Engineer: The target is an NTF2 domain-containing protein from Polyporales, possibly just one domain of it. The site consists mostly of loops, with neighboring strands and part of a helix, and the binder is a helical miniprotein of 63 residues.

Target sequence: MSVILGPGPEVPPLAIWTKESVSALYTATSSANFNDAFNAFLADDAVFTVNGKHLTRAQYKDLLQGEKFLEGSAQVSFSDSVEVPKNENEPAEAGSVGLFFKVTVAERDLVFGAPVTRTVTSSLNVTIVEDGSALNRRVSTLSQVVLTETSPIRPPTATVA

Starting binder sequence: SEEWRKMFREEFSGMSREELIEEFINQIRIARILKRAEKEGAISEEFKEYYKDYVEVLLKFLQ

Structure prediction before any mutation:
């Protein structure tokens, strides 16, 4: 008599895992969710370069976390990605991923009745390592180019007849 | 500018004290957004003066 096993969870490919991890970081609504996403994505000894400047893990965490409590919503969109597994026979475990993405942030509060939006535009290259299982994937190196732009804030003109 | 201050005085003169207090609380709420936007270069010098005039006139009406 055979044992019937249902389908288990699929381990996402490297690029999908990276996109989901980036989305979790930029859309986190609590410090706890952000911390969990950050630790699940980035190895303790990961190396960071942002806009050509080396950062510590704590500095990178501060950069991402910023003042997220001011954000009302965030949407992440990805345009392209590339993945190169280290071992084609185990394509979901270790490898390299390149992403290009945009985050559109709407701030929680209006300023003199006008919405405030920010855009984050970024390319991201990561090297992913694992510890014997695709369930333990972490980024070991991260290189990012990032531009943050806030919509211009000007005096309102609506009070002039 | 004096034109803005005059406009704000007219606006605030029509408001109750409760309405003025609510407006002050709103300015506190948005202050962090403005401070971050200033660091990012998204605030014009004209807006800085507009905001300064607005808050100063508001505080005079509250005191």

What is the interface like?

Analyst: The complexes are computer models, and every binding outcome is predicted from them rather than measured. The binder's second helix lies against target Leu70, Glu107, Asp109 and Val111. The following loop runs alongside target Thr150 and Ile153, and the third helix gathers aromatic side chains around target Phe112 and Pro155.

Engineer: What does F47Y/Y50F, in the third helix, do?

Analyst: It ranks far worse than the start. Binder Phe47 originally nestles among target Val111, Phe112, Ile153, Arg154 and Pro155, while binder Tyr50 covers target Phe112, Pro155 and Pro156. The variant cannot be placed reliably. Burying a new hydroxyl at position 47 may be costly, but Tyr50 loses its hydroxyl simultaneously, so neither mutation can be singled out.

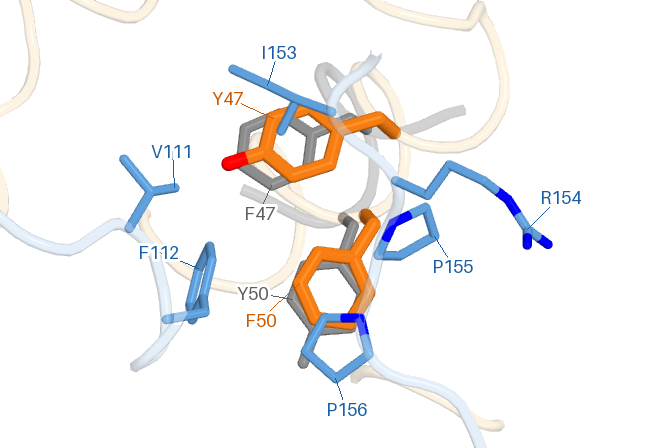
F47Y/Y50F near target Phe112, Ile153 and Pro155, with old side chains in gray, new ones in orange and target residues in blue. The close-ups each come from a single predicted structure, whose polar contacts are dashed; only those that persist from model to model count as bonds in the text.

Engineer: And R36K/E46K, in the second and third helices?

Analyst: The predicted effect is strongly negative. Binder Arg36 starts with a salt bridge to target Glu107 and contacts with Leu70 and Arg118, while binder Glu46 touches target Pro155. With both lysines there is no dependable bound arrangement, which leaves the cause unresolved.

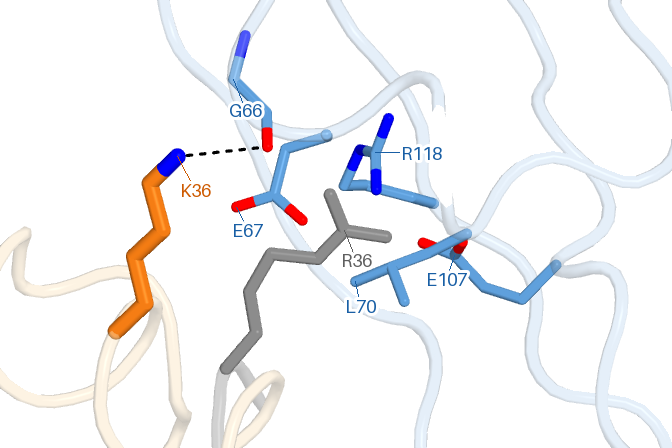
R36K with target Leu70, Glu107 and Arg118.

Engineer: What about K60E, late in the third helix?

Analyst: It ranks about level, so the start remains the best design so far. Neither side chain keeps contact with the target, which probably explains why the charge reversal matters little.

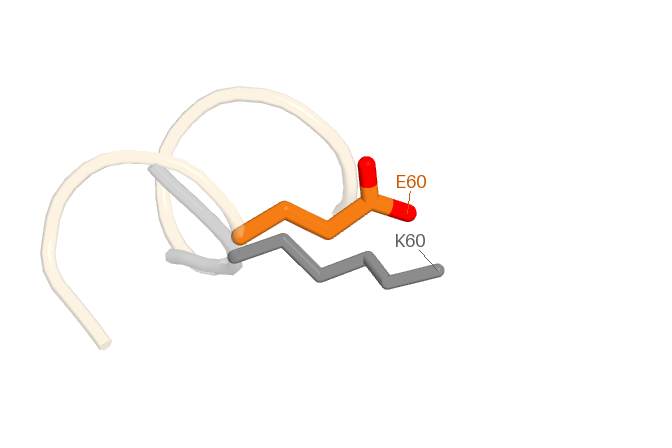
K60E, with no target residue near enough to draw.

Engineer: How does E40D/I43V fare, in the second helix and the following loop?

Analyst: It is superior by the score and becomes the best design so far. Both side chains shorten. Asp40 preserves the hydrogen bond to target Thr150, while Val43 only grazes target Ile153, where isoleucine packed. Binder Ser44 gains hydrogen bonding to the Ile153 backbone, and binder Leu34 shifts from target Val111 to Ile153. The loop may settle more closely, though either mutation could be responsible.

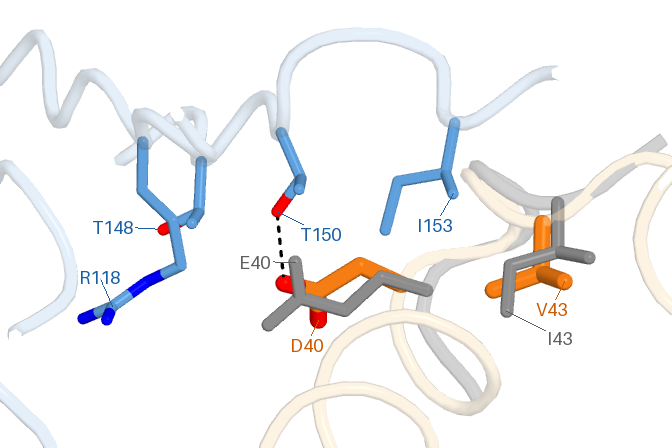
E40D/I43V with target Thr150 and Ile153.

Engineer: Building on that, what happens with R29E in the second helix?

Analyst: It is predicted to diminish binding. Binder Arg29 forms a salt bridge with target Asp109. Glutamate pairs with target Arg108 instead, but brings its negative charge close to Asp109. That repulsion plausibly outweighs the new attraction.

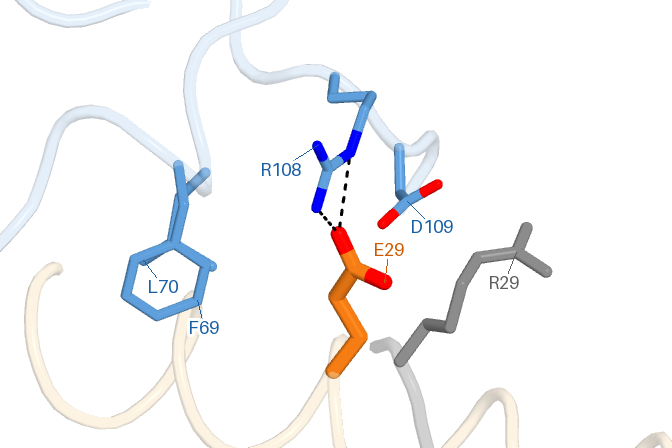
R29E beside target Arg108 and Asp109.

Engineer: And R36Y, farther along that helix?

Analyst: The predicted effect is neutral, and the mutation is not kept. Arginine bridges to target Glu107 and hydrogen-bonds to the Glu67 backbone, but sits near the positive Arg118. Tyrosine bonds to the target's Gly66 backbone and still touches Leu70. Binder Ile33 and Asp40 also gain contact with target Val111 and Thr148, respectively. These gains and the relieved repulsion may offset the lost salt bridge.

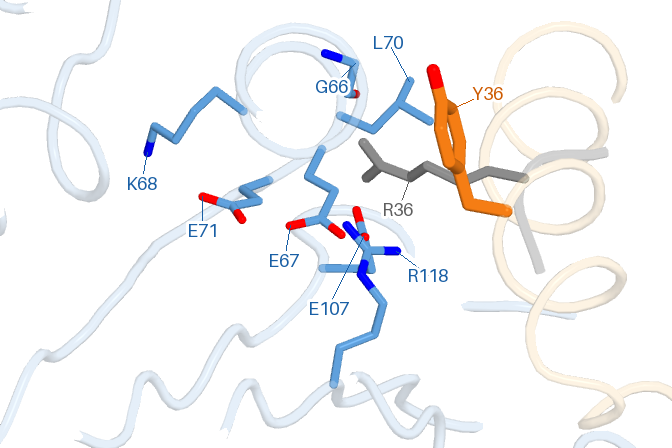
R36Y among target Gly66, Glu67, Leu70, Glu107 and Arg118.

Engineer: What comes of L34I, also in the second helix?

Analyst: It is predicted to boost binding and is carried forward. Leucine touches target Ile153, whereas isoleucine rests against Val111. Binder Ile30 gains contact with target Asp109, although binder Ser44 loses some hydrogen bonding to Ile153. Branching nearer the backbone may fit this hydrophobic patch more snugly.

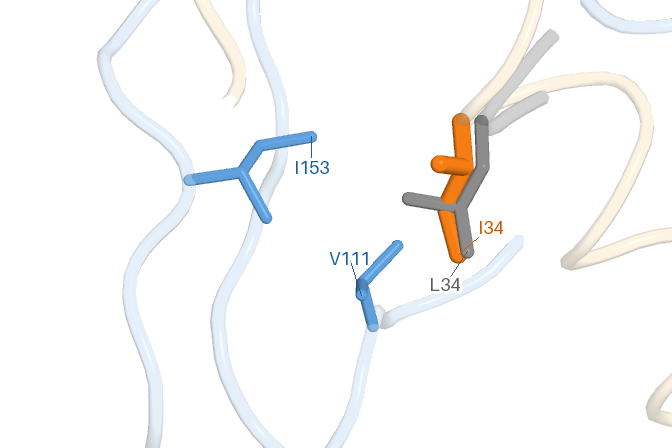
L34I with target Val111 and Ile153.

Engineer: How about Y54K in the third helix?

Analyst: It is far inferior by the score. Lysine still reaches target Phe112, but a flexible, charged chain is probably a poor substitute for an aromatic ring there. Binder Ile30 also loses contact with target Asp109, and binder Ser44 loses its backbone bond to target Ile153.

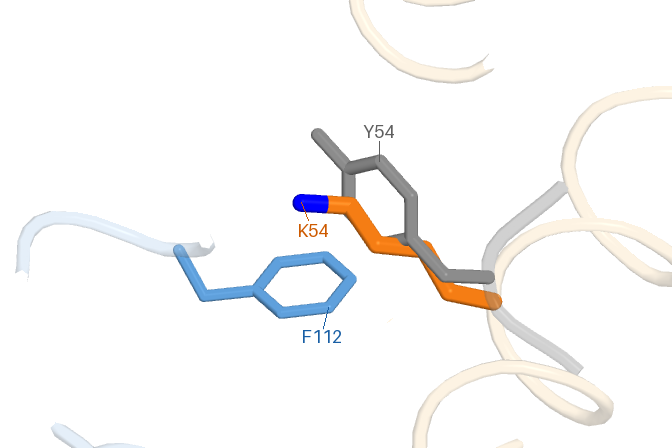
Y54K beside target Phe112.

Engineer: What does R36Y/A42V give, pairing the helix mutation with one in the loop?

Analyst: It ranks worse than the best design so far. Tyr36 only brushes target Leu70, giving up arginine's salt bridges to Glu71 and Glu107. Val42 retains alanine's contact with target Thr150 and backbone bond to Ile153. Binder Arg29 and Ile30 lose packing against target Asp109, as does binder Ile33 against Leu70. R36Y alone is neutral in a design lacking Ile34, so valine is a suspect, but is not isolated here.

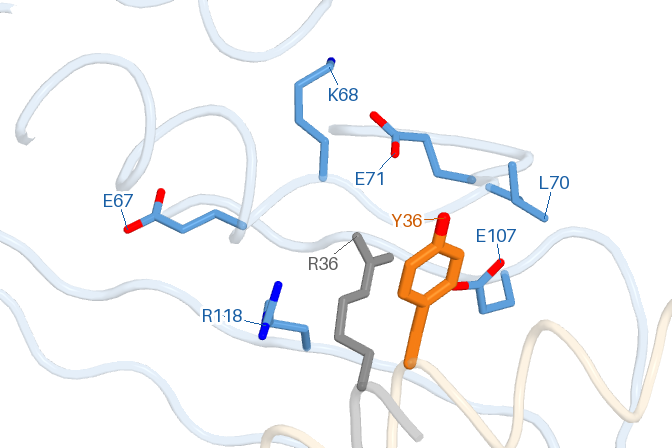
R36Y with target Leu70, Glu71, Glu107 and Arg118.

Engineer: And V43L in the loop?

Analyst: It is predicted to diminish binding sharply. In the best design so far, Val43 sits against target Ile153; with leucine, no convincing complex emerges. The loop may need a side chain branched near the backbone, as valine and isoleucine both are.

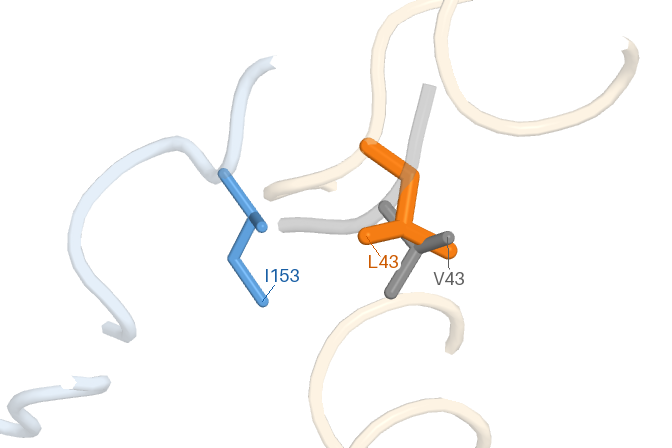
V43L beside target Ile153.

Engineer: Back in the third helix, what does Y50L do?

Analyst: Its predicted effect is negative. Leucine meets the same target residues as tyrosine: Phe112, Pro155 and Pro156. Binder Trp4 gains contact with target Pro156 and Thr157, and binder Arg29 with Leu70, but the backbone bond from binder Ser44 to target Ile153 disappears. A flat ring probably suits the phenylalanine and prolines better.

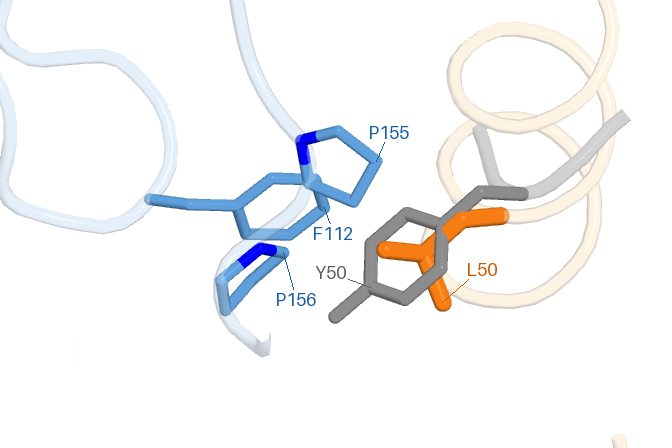
Y50L with target Phe112, Pro155 and Pro156.

Engineer: How does the loop mutation A42L rank?

Analyst: Far worse. Binder Ala42 lies against target Thr150 and pairs its backbone with Ile153, while the leucine variant has no trustworthy placement. Leucine may be hard to accommodate where the backbones approach so closely.

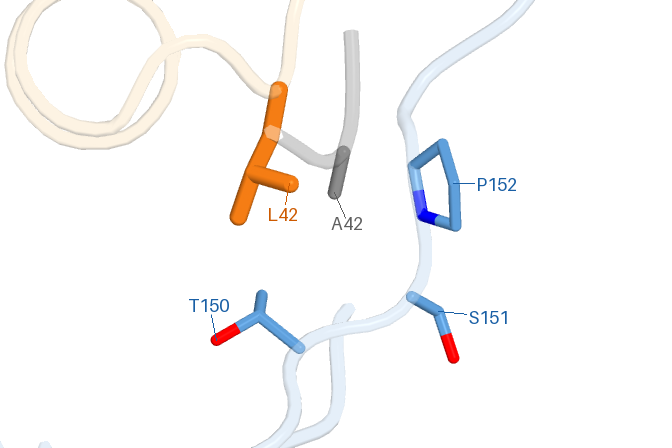
A42L near target Thr150, Ser151 and Pro152.

Engineer: What about R32P, within the second helix?

Analyst: The predicted effect is positive, making this the best design so far. Arginine touches target Phe69 and Leu70; proline keeps only Leu70, and binder Arg29 loses packing against target Asp109. The contacts do not explain the gain, especially as proline usually strains a helix.

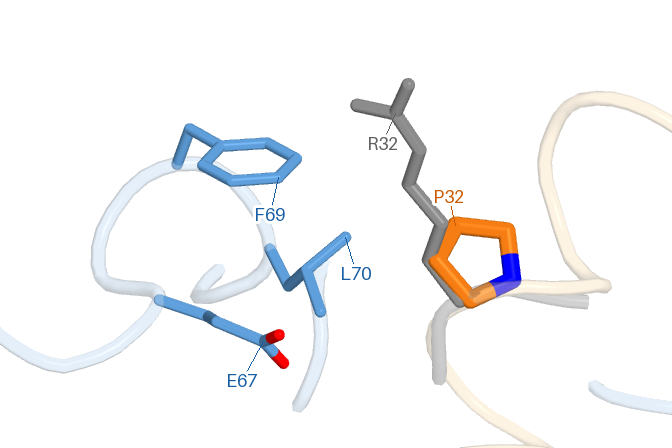
R32P beside target Phe69 and Leu70.

Engineer: With Pro32 in place, how does A42L fare?

Analyst: It is again far inferior by the score. This time leucine is modeled with alanine's contacts intact, but binder Asp40 loses its hydrogen bond and packing with target Thr150, and binder Val43 parts from target Ile153. That suggests leucine displaces its neighbors.

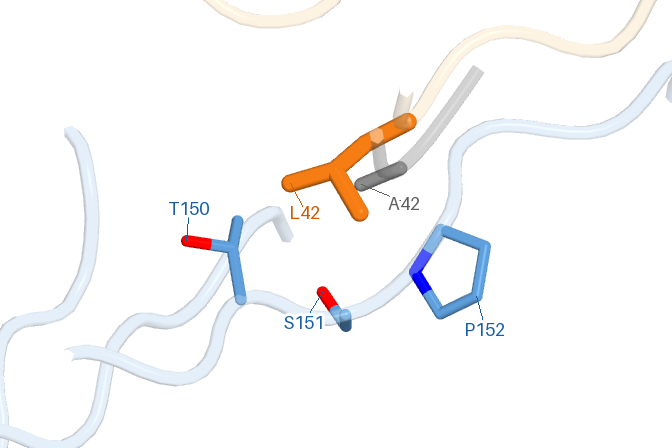
A42L with target Thr150, Ser151 and Pro152.

Engineer: And P32S/D40Q, both in the second helix?

Analyst: Together they are predicted to diminish binding greatly. Serine retains proline's contact with target Leu70, but Gln40 merely skims Thr148 and Thr150, without aspartate's hydrogen bond. Binder Arg29 regains packing on target Asp109 and leaves Arg108. The missing bond is a plausible cause, though removing proline may matter too.

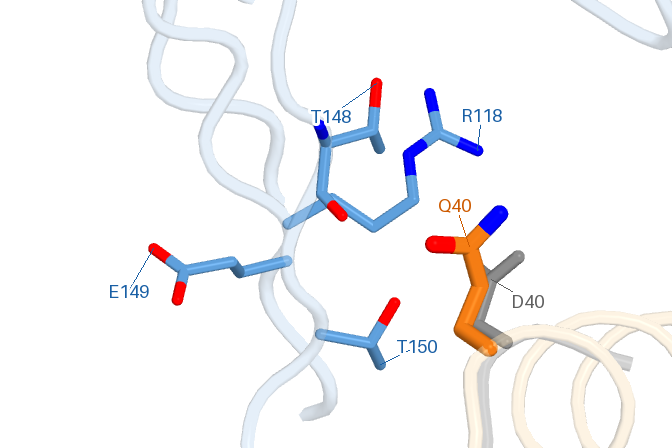
D40Q near target Thr148 and Thr150.

Engineer: What happens with A37I in the same helix?

Analyst: It ranks much worse. Binder Ala37 sits against target Ile153, and the isoleucine variant cannot be positioned with confidence. There is probably too little room for a bulky, branched side chain.

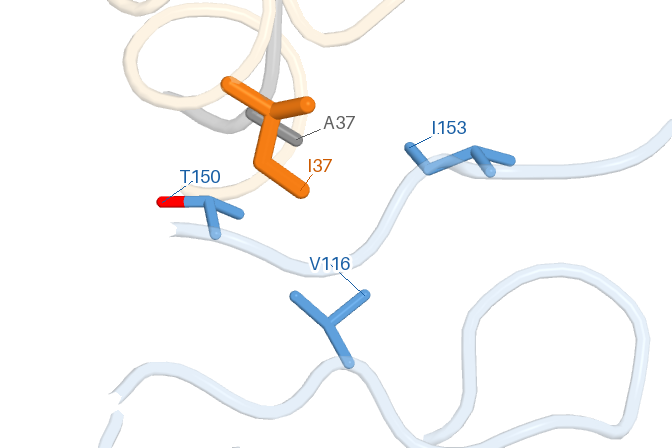
A37I among target Val116, Thr150 and Ile153.

Engineer: How does the trial of A42F in the loop turn out?

Analyst: It is inferior by the score. Phenylalanine keeps alanine's contacts and adds target Glu149, while binder Arg29 packs against target Asp109. Yet binder Asp40 again loses its hold on target Thr150. The penalty is milder than with leucine, so size alone cannot explain it; the added contact may partly compensate.

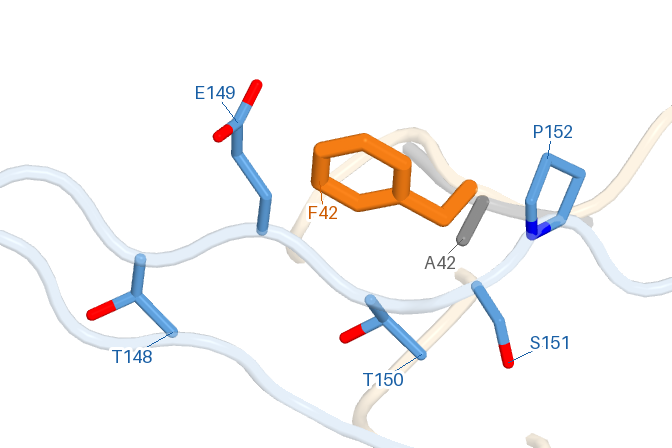
A42F beside target Glu149 and Thr150.

Engineer: And I33R, in the second helix?

Analyst: The predicted effect is heavily negative. Binder Ile33 fits among target Leu70, Glu107, Asp109 and Val116. Arginine keeps only Glu107, forming a salt bridge with it. Binder Arg29 moves away from target Arg108 and packs against Asp109, but these changes apparently cannot replace the lost nonpolar packing.

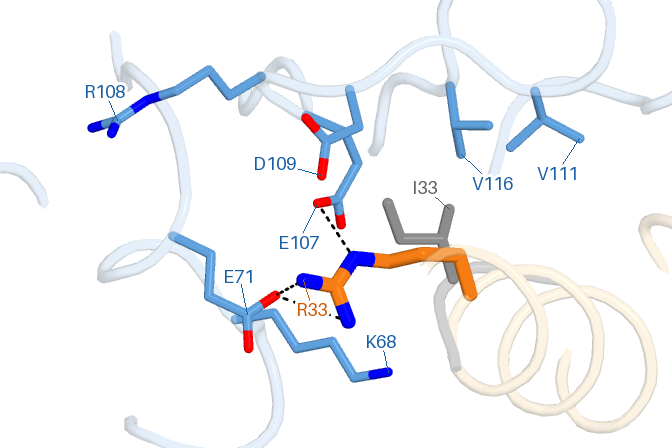
I33R with target Glu107, Asp109 and Val116.

Engineer: Which design is best overall?

Analyst: The one carrying R32P/L34I/E40D/I43V. It ranks far better than the start, and its interface is predicted with confidence.

Final binder sequence: SEEWRKMFREEFSGMSREELIEEFINQIRIAPIIKRAEKDGAVSEEFKEYYKDYVEVLLKFLQ

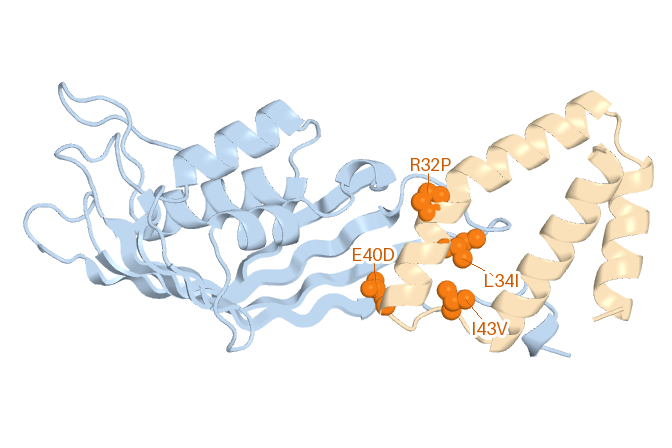
The whole final complex, with the target in pale blue, the binder in pale orange and side chains that differ from the start as orange spheres.

Engineer: What does this target want from a binder?

Analyst: The predictions favor a hydrophobic second helix, with Ile33 against target Leu70 and Val116, and Ile34 against Val111. Proline is preferred at binder position 32, for unclear reasons. In the third helix, they favor keeping aromatic Phe47, Tyr50 and Tyr54 around target Phe112 and the nearby prolines. Binder Tyr51 also touches Phe112, but is untested.

Along target Thr150 to Ile153, they favor compact binder residues: Ala37, Ala42 with its backbone hydrogen bond, and the pairing of Asp40, bonded to Thr150, with Val43. Near target Asp109, binder position 29 does better with arginine than glutamate. Position 36 accepts tyrosine in one setting, and position 60 tolerates a charge reversal.

The predictions argue against enlarging binder positions 37 and 42, placing leucine at 43, removing the ring at 50, or putting a positive charge at 33 or 54. A new salt bridge or contact seems a poor trade when it disturbs the close packing around it.